# Editing a nanobody against a CENP-V/GFA domain-containing protein

The target is a CENP-V/GFA domain-containing protein from Erythrobacteraceae, possibly one domain of it: MTQDLAISCSCGTVTGTLHDVGPDEGDRLVCYCSDCRDFIRVLGRAGDVLDDHGGNSVYQTRVAKLELHTGADMLSTLHMTDKPTTRWYASCCNTPFFNTLARAKPPFLSVNTACCDKSRVDAVLGPPKGQFLAEEAEPPIENPKTVSMFKLARGFIPRLLRDVISGDWKKSPLFDPETKEPIASPRRVSPEERATLGEA

The binder starts as this 118-residue nanobody: QVQLQESGGGLVQPGGSLRLSCAASGSLSIFNVMGWYRQVPGKERELVATITAAGIPVFADSARGRFTISRGNAKNTVYLQMNNLKPEDTAVYYCWSMDFFRNPEETWGQGTQVTVSS

Structure prediction before any mutation:
Amino acid sequence: MTQDLAISCSCGTVTGTLHDVGPDEGDRLVCYCSDCRDFIRVLGRAGDVLDDHGGNSVYQTRVAKLELHTGADMLSTLHMTDKPTTRWYASCCNTPFFNTLARAKPPFLSVNTACCDKSRVDAVLGPPKGQFLAEEAEPPIENPKTVSMFKLARGFIPRLLRDVISGDWKKSPLFDPETKEPIASPRRVSPEERATLGEA
Amino acid sequence: QVQLQESGGGLVQPGGSLRLSCAASGSLSIFNVMGWYRQVPGKERELVATITAAGIPVFADSARGRFTISRGNAKNTVYLQMNNLKPEDTAVYYCWSMDFFRNPEETWGQGTQVTVSS
């Protein structure tokens, strides 16, 4: 069963909908990757977004599921490293929204559930399938319920391939339809800026 | 960077079969997809079949039922088995690879001609 799920930033300026999502249309997981954690620290949102072990609750899906309703001009992007991962947030209140690749193709979308309707997210998306990169957790997790990248890729790559085949990857509100570039130019977080994160 | 080399094209009669091979040199990630596009002169390349690193095939409608795709034991070689060939299958067939977290994402082979005689 699939349902629509509302998304919004904390102040209400940026709004959208994830269409026809559910446990079989994507993969909900908790990610303990240090790059993902430090993204949230840059935003100053570690206290209410990260769990007790420094993890992010995310839902991996396809950009074609996303519709933006208001406030798209408040979306900003950054890179935490030299990797092509593009991290999206609402600059008005620093709510984390998405991680994508650098380009529209392939149309990978990871949604931070911090932007999802709290009253419905668990019922619509189901429970996390596991803890990804749990060895990077801070503090460490005892006996983590791990999920491997190989197992996750078995699910999401065929979904993305179907979009590549059908042309649905072109239906993206995050990438310019002419240039195929992100609608906001990423800022690069310097190694010096990153080194100040997590001082506590 | 991945490099792709096709082989196995040629001339075949309608109703016949061909097996295309594509060998990848270089390192392939668990996010790699390999597959085949084809191109008739004057038209854009069209996807025929793909296979994930895990061995999951995804086909275009035109290939479903007649074509199969597989990876070799070392996963660096991909095979397209084409059965019950028709004149409209005549095209240059390009091996194609995509890695979802590499830059650039797509790599192309040089192409191999498949001709189905009329």

The site centres on a largely hydrophobic helical stretch of the target, from Met149 to Ile165, with loop residues Lys105 and Pro106 nearby. All three of the binder's variable loops (CDRs) and part of its framework touch the site. Numbering runs sequentially along each chain, not by an antibody scheme.

Every structure and binding effect here comes from calculation, not experiment. Each mutant is compared with the current lead, the best design so far.

## Phe100Tyr and Phe101Trp

What happens when two CDR3 aromatics grow?

Result: The mutant underperforms in silico. Binder Tyr100 keeps the old ring's contacts with target Pro106, Ile157 and Leu160 and adds Leu161. Binder Trp101, however, leaves target Leu101 and Phe156 for Met149. The larger ring may fit poorly, but the two edits cannot be separated.

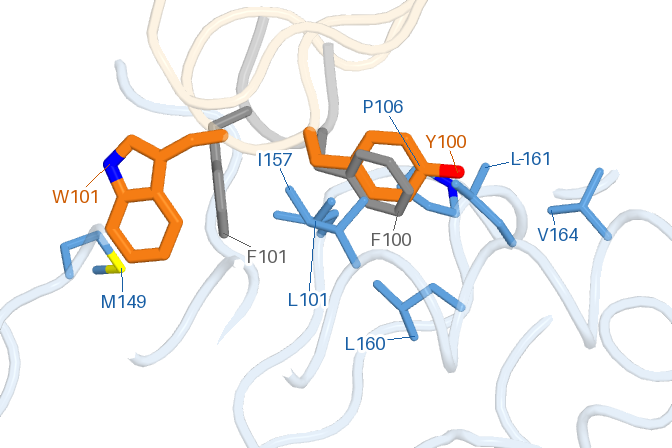
Phe100Tyr and Phe101Trp near target Pro106, Met149 and Ile157, with old side chains gray, new ones orange and target residues blue. These views use one predicted model apiece and draw its polar contacts as dashes; the description keeps to bonds found in a majority of the models.

## Ile56Phe

Does a ring suit this CDR2 position?

Result: The modelled interaction gets weaker. Binder Ile56 lies against target Arg154 and Pro158, whereas phenylalanine reaches only Pro158. A branched aliphatic chain probably fits this spot better than a flat ring.

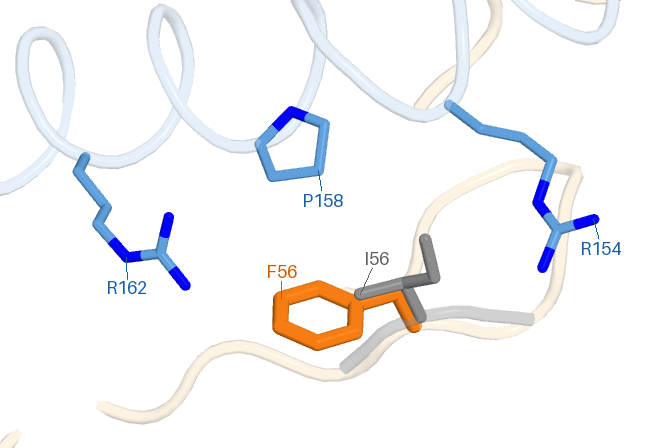
Ile56Phe beside target Arg154, Pro158 and Arg162.

## Asn103Gln

What does a longer amide do in CDR3?

Result: The predicted effect is neutral, so the lead stands. Binder Asn103 only grazes target Arg103, while glutamine rests against target Pro84. This position seems peripheral.

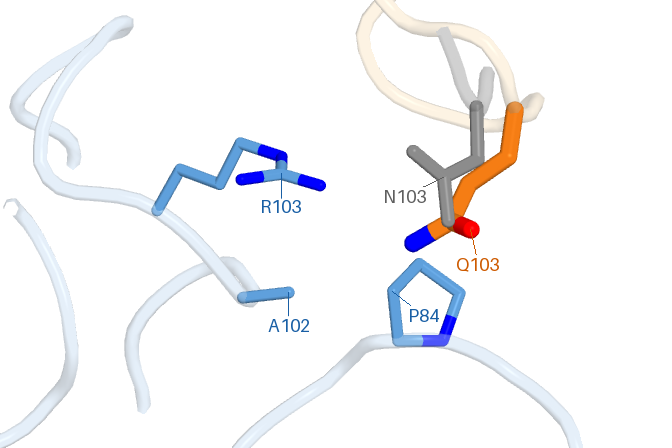
Asn103Gln near target Pro84, Ala102 and Arg103.

## Ala54Phe

How does CDR2 respond when a methyl group becomes an aromatic side chain?

Result: The mutant outperforms in silico and becomes the current lead. Binder Ala54 touches target Phe150 and Arg154; phenylalanine keeps both and adds Ala153. The ring probably buries more of the helix's nonpolar surface, including the hydrocarbon part of the arginine.

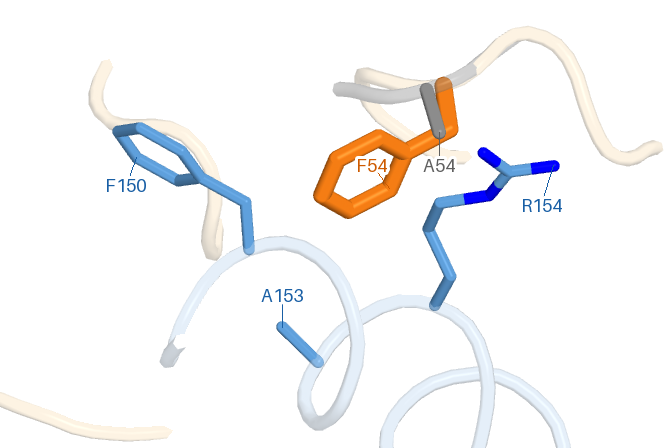
Ala54Phe beside target Phe150, Ala153 and Arg154.

## Thr50Ser

Does removing one methyl group from CDR2 matter?

Result: The predicted effect is positive, and Ser50 joins Phe54 in the lead. Both threonine and serine contact target Leu161, so the contacts do not explain the gain. Space here may be tight.

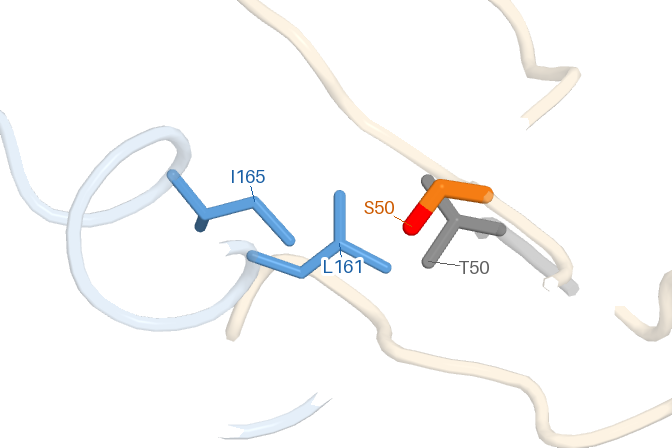
Thr50Ser near target Leu161 and Ile165.

## Phe54Asp and Ile56Thr

What follows when two hydrophobic CDR2 residues turn polar?

Result: The modelled interaction gets weaker. Binder Asp54 forms a salt bridge with target Arg154 and keeps Phe150, but loses Ala153. Thr56 only brushes target Pro158, where isoleucine sat firmly. Elsewhere, binder Phe31 and Thr52 lose target Ile157, and binder Phe100 loses Leu161. The charge pair apparently cannot repay the lost packing.

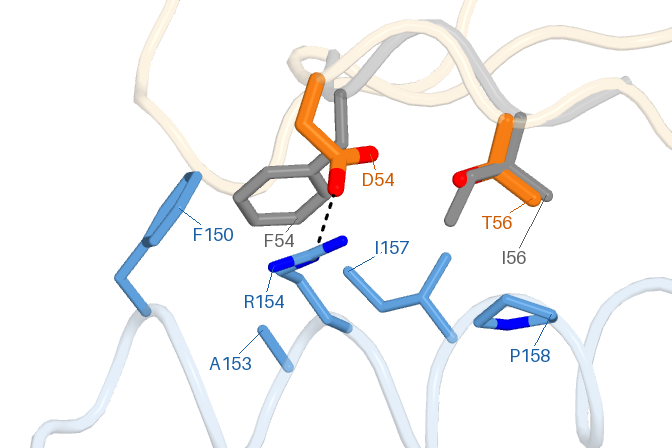
Phe54Asp and Ile56Thr near target Phe150, Arg154 and Pro158.

## Ile30Val and Ser50Lys

How does a shorter CDR1 side chain combine with a long, charged one in CDR2?

Result: The mutant underperforms badly in silico, and the binder shifts position. Val30 adds target Met149 and Ala153 to isoleucine's contact with Phe150. Lys50 merely skims target Leu161 and Val164, giving up serine's closer contact with Leu161. Some new contacts form elsewhere, but binder Phe31 and Thr52 lose target Ile157, and binder Leu47 loses Ile165. Lysine on a hydrophobic patch is a plausible cause, though it is not tested alone.

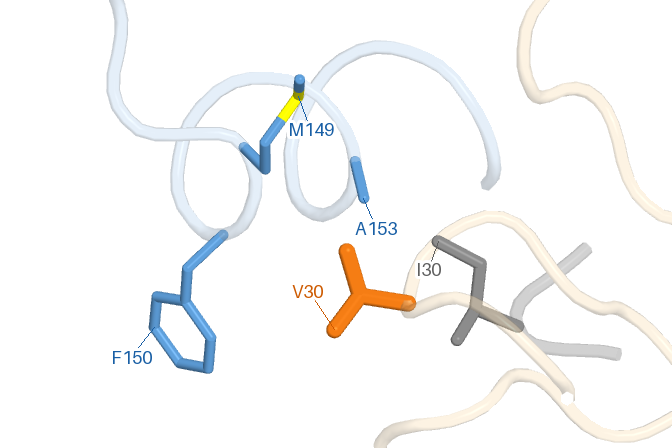
Ile30Val beside target Met149, Phe150 and Ala153.

## Phe54Ser and Ile56Thr

What about two hydroxyl side chains in CDR2?

Result: The predicted effect is negative. Binder Ser54 retains target Phe150 and Arg154 but loses Ala153, while Thr56 still meets Pro158. Smaller, more polar residues probably cover this surface less well, though either edit could be responsible.

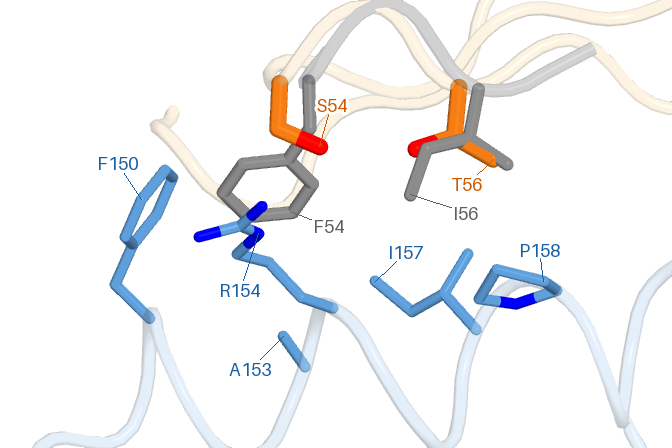
Phe54Ser and Ile56Thr near target Phe150, Ala153, Arg154 and Pro158.

## Met98Val and Phe101Val

How do two valines fare in CDR3?

Result: The predicted effect is strongly negative, and the mutant cannot be placed reliably on the target. In the lead, binder Met98 contacts target Lys105 and Pro106, and binder Phe101 contacts Phe108, Met149 and Phe156. Short, branched valines might lack reach or disturb the loop, but there is no trustworthy structure to check.

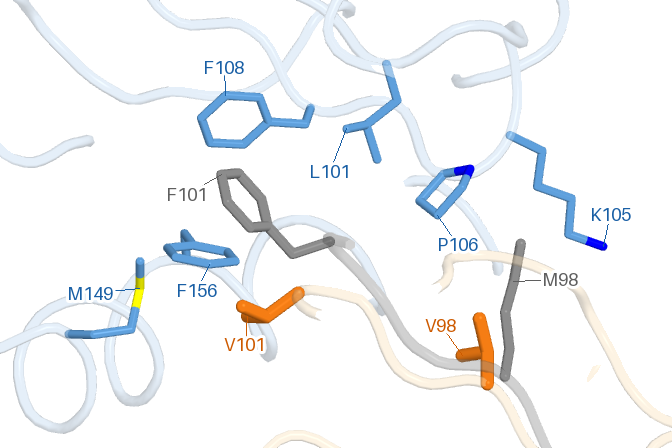
Met98Val and Phe101Val with target Lys105, Pro106, Phe108 and Phe156.

## Ser50Thr and Phe54Ser

What if binder position 50 regains threonine while position 54 takes serine?

Result: The modelled interaction gets much weaker. Thr50 still contacts target Leu161, but Ser54 lacks the ring's contact with Ala153, and binder Thr52 loses target Ile157. Both edits remove features that helped individually, so both probably contribute.

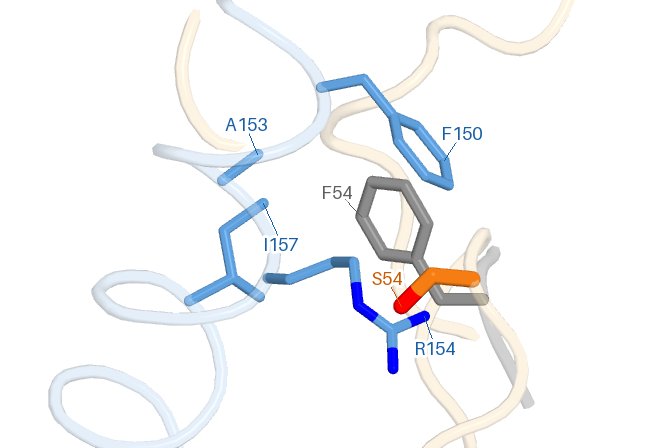
Phe54Ser beside target Phe150, Ala153, Arg154 and Ile157.

## Val33Ile

What does one extra carbon do in CDR1?

Result: This mutant underperforms by a wide margin in silico. Binder Ile33 keeps valine's contact with target Leu161 and adds Ile157, and binder Glu105 gains a salt bridge with target Arg103. Yet binder Phe100 loses Leu161. The larger residue may crowd the centre of the interface, a reminder that extra contacts need not mean a better fit.

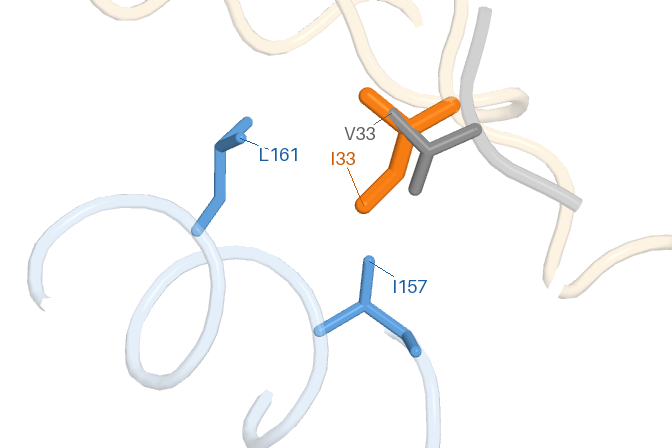
Val33Ile beside target Ile157 and Leu161.

## Phe54Gly

What happens with no side chain at binder position 54?

Result: The predicted effect is negative. Glycine makes only glancing contact with target Phe150 and Arg154 and loses Ala153. This single edit supports the idea that the ring's coverage matters, although added backbone flexibility could also play a part.

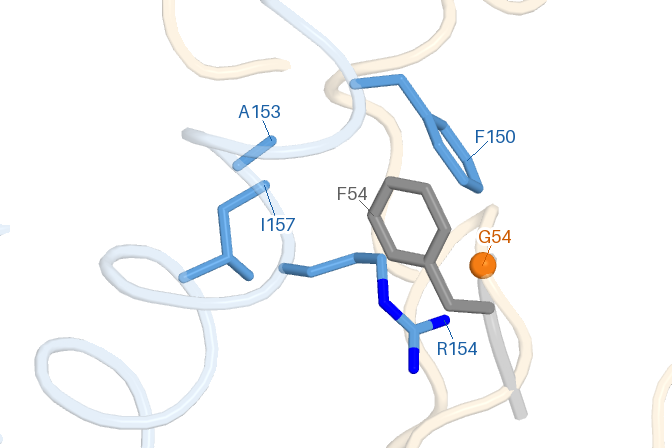
Phe54Gly near target Phe150, Ala153 and Arg154.

## Phe59Ser and Phe101Met

How does the binder respond to replacing one ring in CDR2 and another in CDR3?

Result: The modelled interaction gets stronger, and both edits enter the lead. Binder position 59 hardly touches target Ile165 before or after. Binder Met101 keeps target Phe108 and Phe156 but drops Met149, and binder Thr52 loses target Ile157. Flexible methionine may settle well against the two rings, but the contacts do not explain the gain, and neither edit can take sole credit.

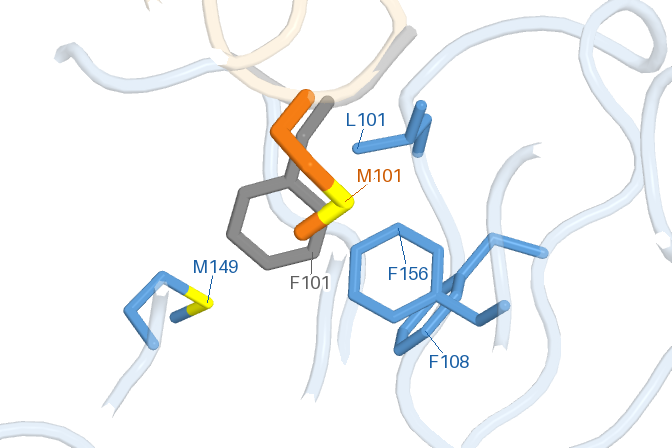
Phe101Met among target Leu101, Phe108, Met149 and Phe156.

## Glu106Leu

What comes of trading a CDR3 acid for a hydrophobic residue?

Result: The mutant underperforms in silico. Binder Glu106 forms a salt bridge with target Lys105, while leucine finds no stable partner. Binder Tyr37 also loses its hydrogen bond to that lysine. Packing rearranges too, with gains at binder positions 52, 100 and 101 and losses at 47 and 50. The target lysine seems to need its polar partners.

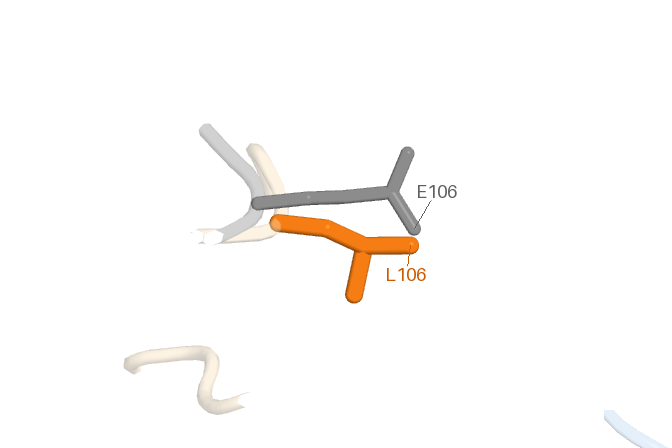
Glu106Leu, with the old binder overlaid on the new pose and no target residue close enough to draw.

## Phe54Trp

What does a larger ring do at binder position 54?

Result: The modelled interaction is essentially unchanged, so Phe54 stays. Tryptophan keeps target Phe150, Ala153 and Arg154 and adds Ile157, while binder Ile56 loses target Pro158. Gain and loss may cancel.

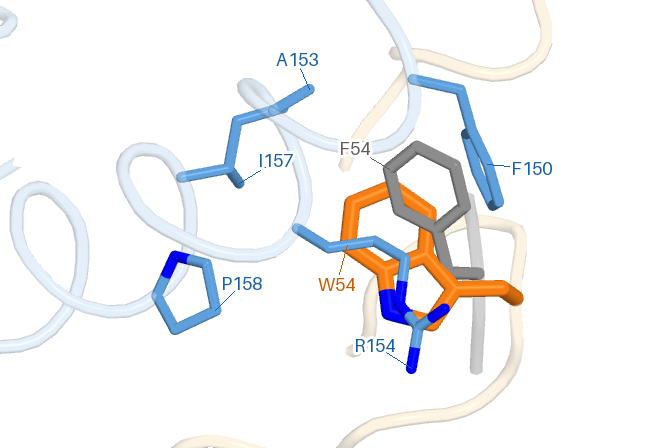
Phe54Trp near target Phe150, Ala153, Arg154, Ile157 and Pro158.

## Met101Val

How does valine fare at binder position 101 as a single edit?

Result: The predicted effect is neutral, and Met101 stays. Valine keeps target Phe156 but loses Phe108, so that second contact seems dispensable. This points to Met98Val, or its combination with Phe101Val, as the problem in the earlier double-valine mutant, although the lead has changed since then.

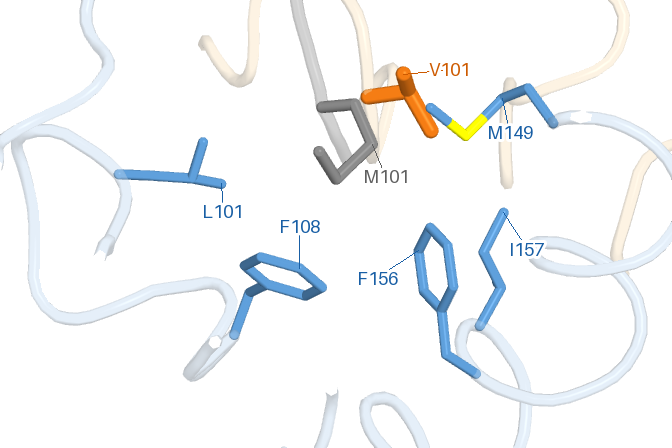
Met101Val near target Phe108 and Phe156.

## The best design and what this target wants

The best design carries Thr50Ser, Ala54Phe, Phe59Ser and Phe101Met. It far outperforms the starting nanobody in silico, and its interface is predicted with confidence.

Final sequence: QVQLQESGGGLVQPGGSLRLSCAASGSLSIFNVMGWYRQVPGKERELVASITAFGIPVSADSARGRFTISRGNAKNTVYLQMNNLKPEDTAVYYCWSMDFMRNPEETWGQGTQVTVSS

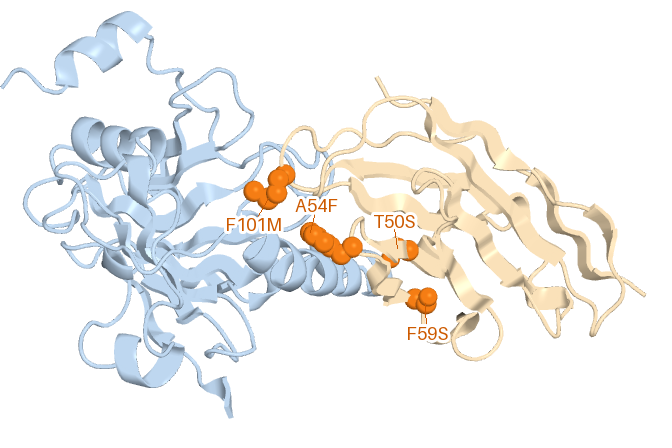
The final complex, with the target pale blue, the binder pale orange and side chains that differ from the start as orange spheres.

The predictions favor close-fitting, mostly nonpolar cover for the target's helical stretch. Target Leu161 is the hub, met by binder Val33, Ser50, Val58, Trp96 and Phe100, and compact residues do best at 33 and 50. Binder position 54 is best served by an aromatic ring over target Phe150, Ala153 and Arg154, and position 56 by isoleucine against Pro158. Binder Phe31 and Leu47 cover the two ends of the stretch.

In CDR3, the models favor keeping Met98 and Phe100 against target Pro106, with a modest hydrophobic residue, methionine or valine, at 101 against target Phe156. Target Lys105 calls for polar partners, supplied by binder Glu106 and Tyr37, while binder Glu44 pairs with target Lys170.

The predictions argue against extra bulk at binder positions 33, 50 and 56, small or polar residues at 54, and removing the charge at 106. Shortening Met98 also looks risky, though that edit appears only in a pair.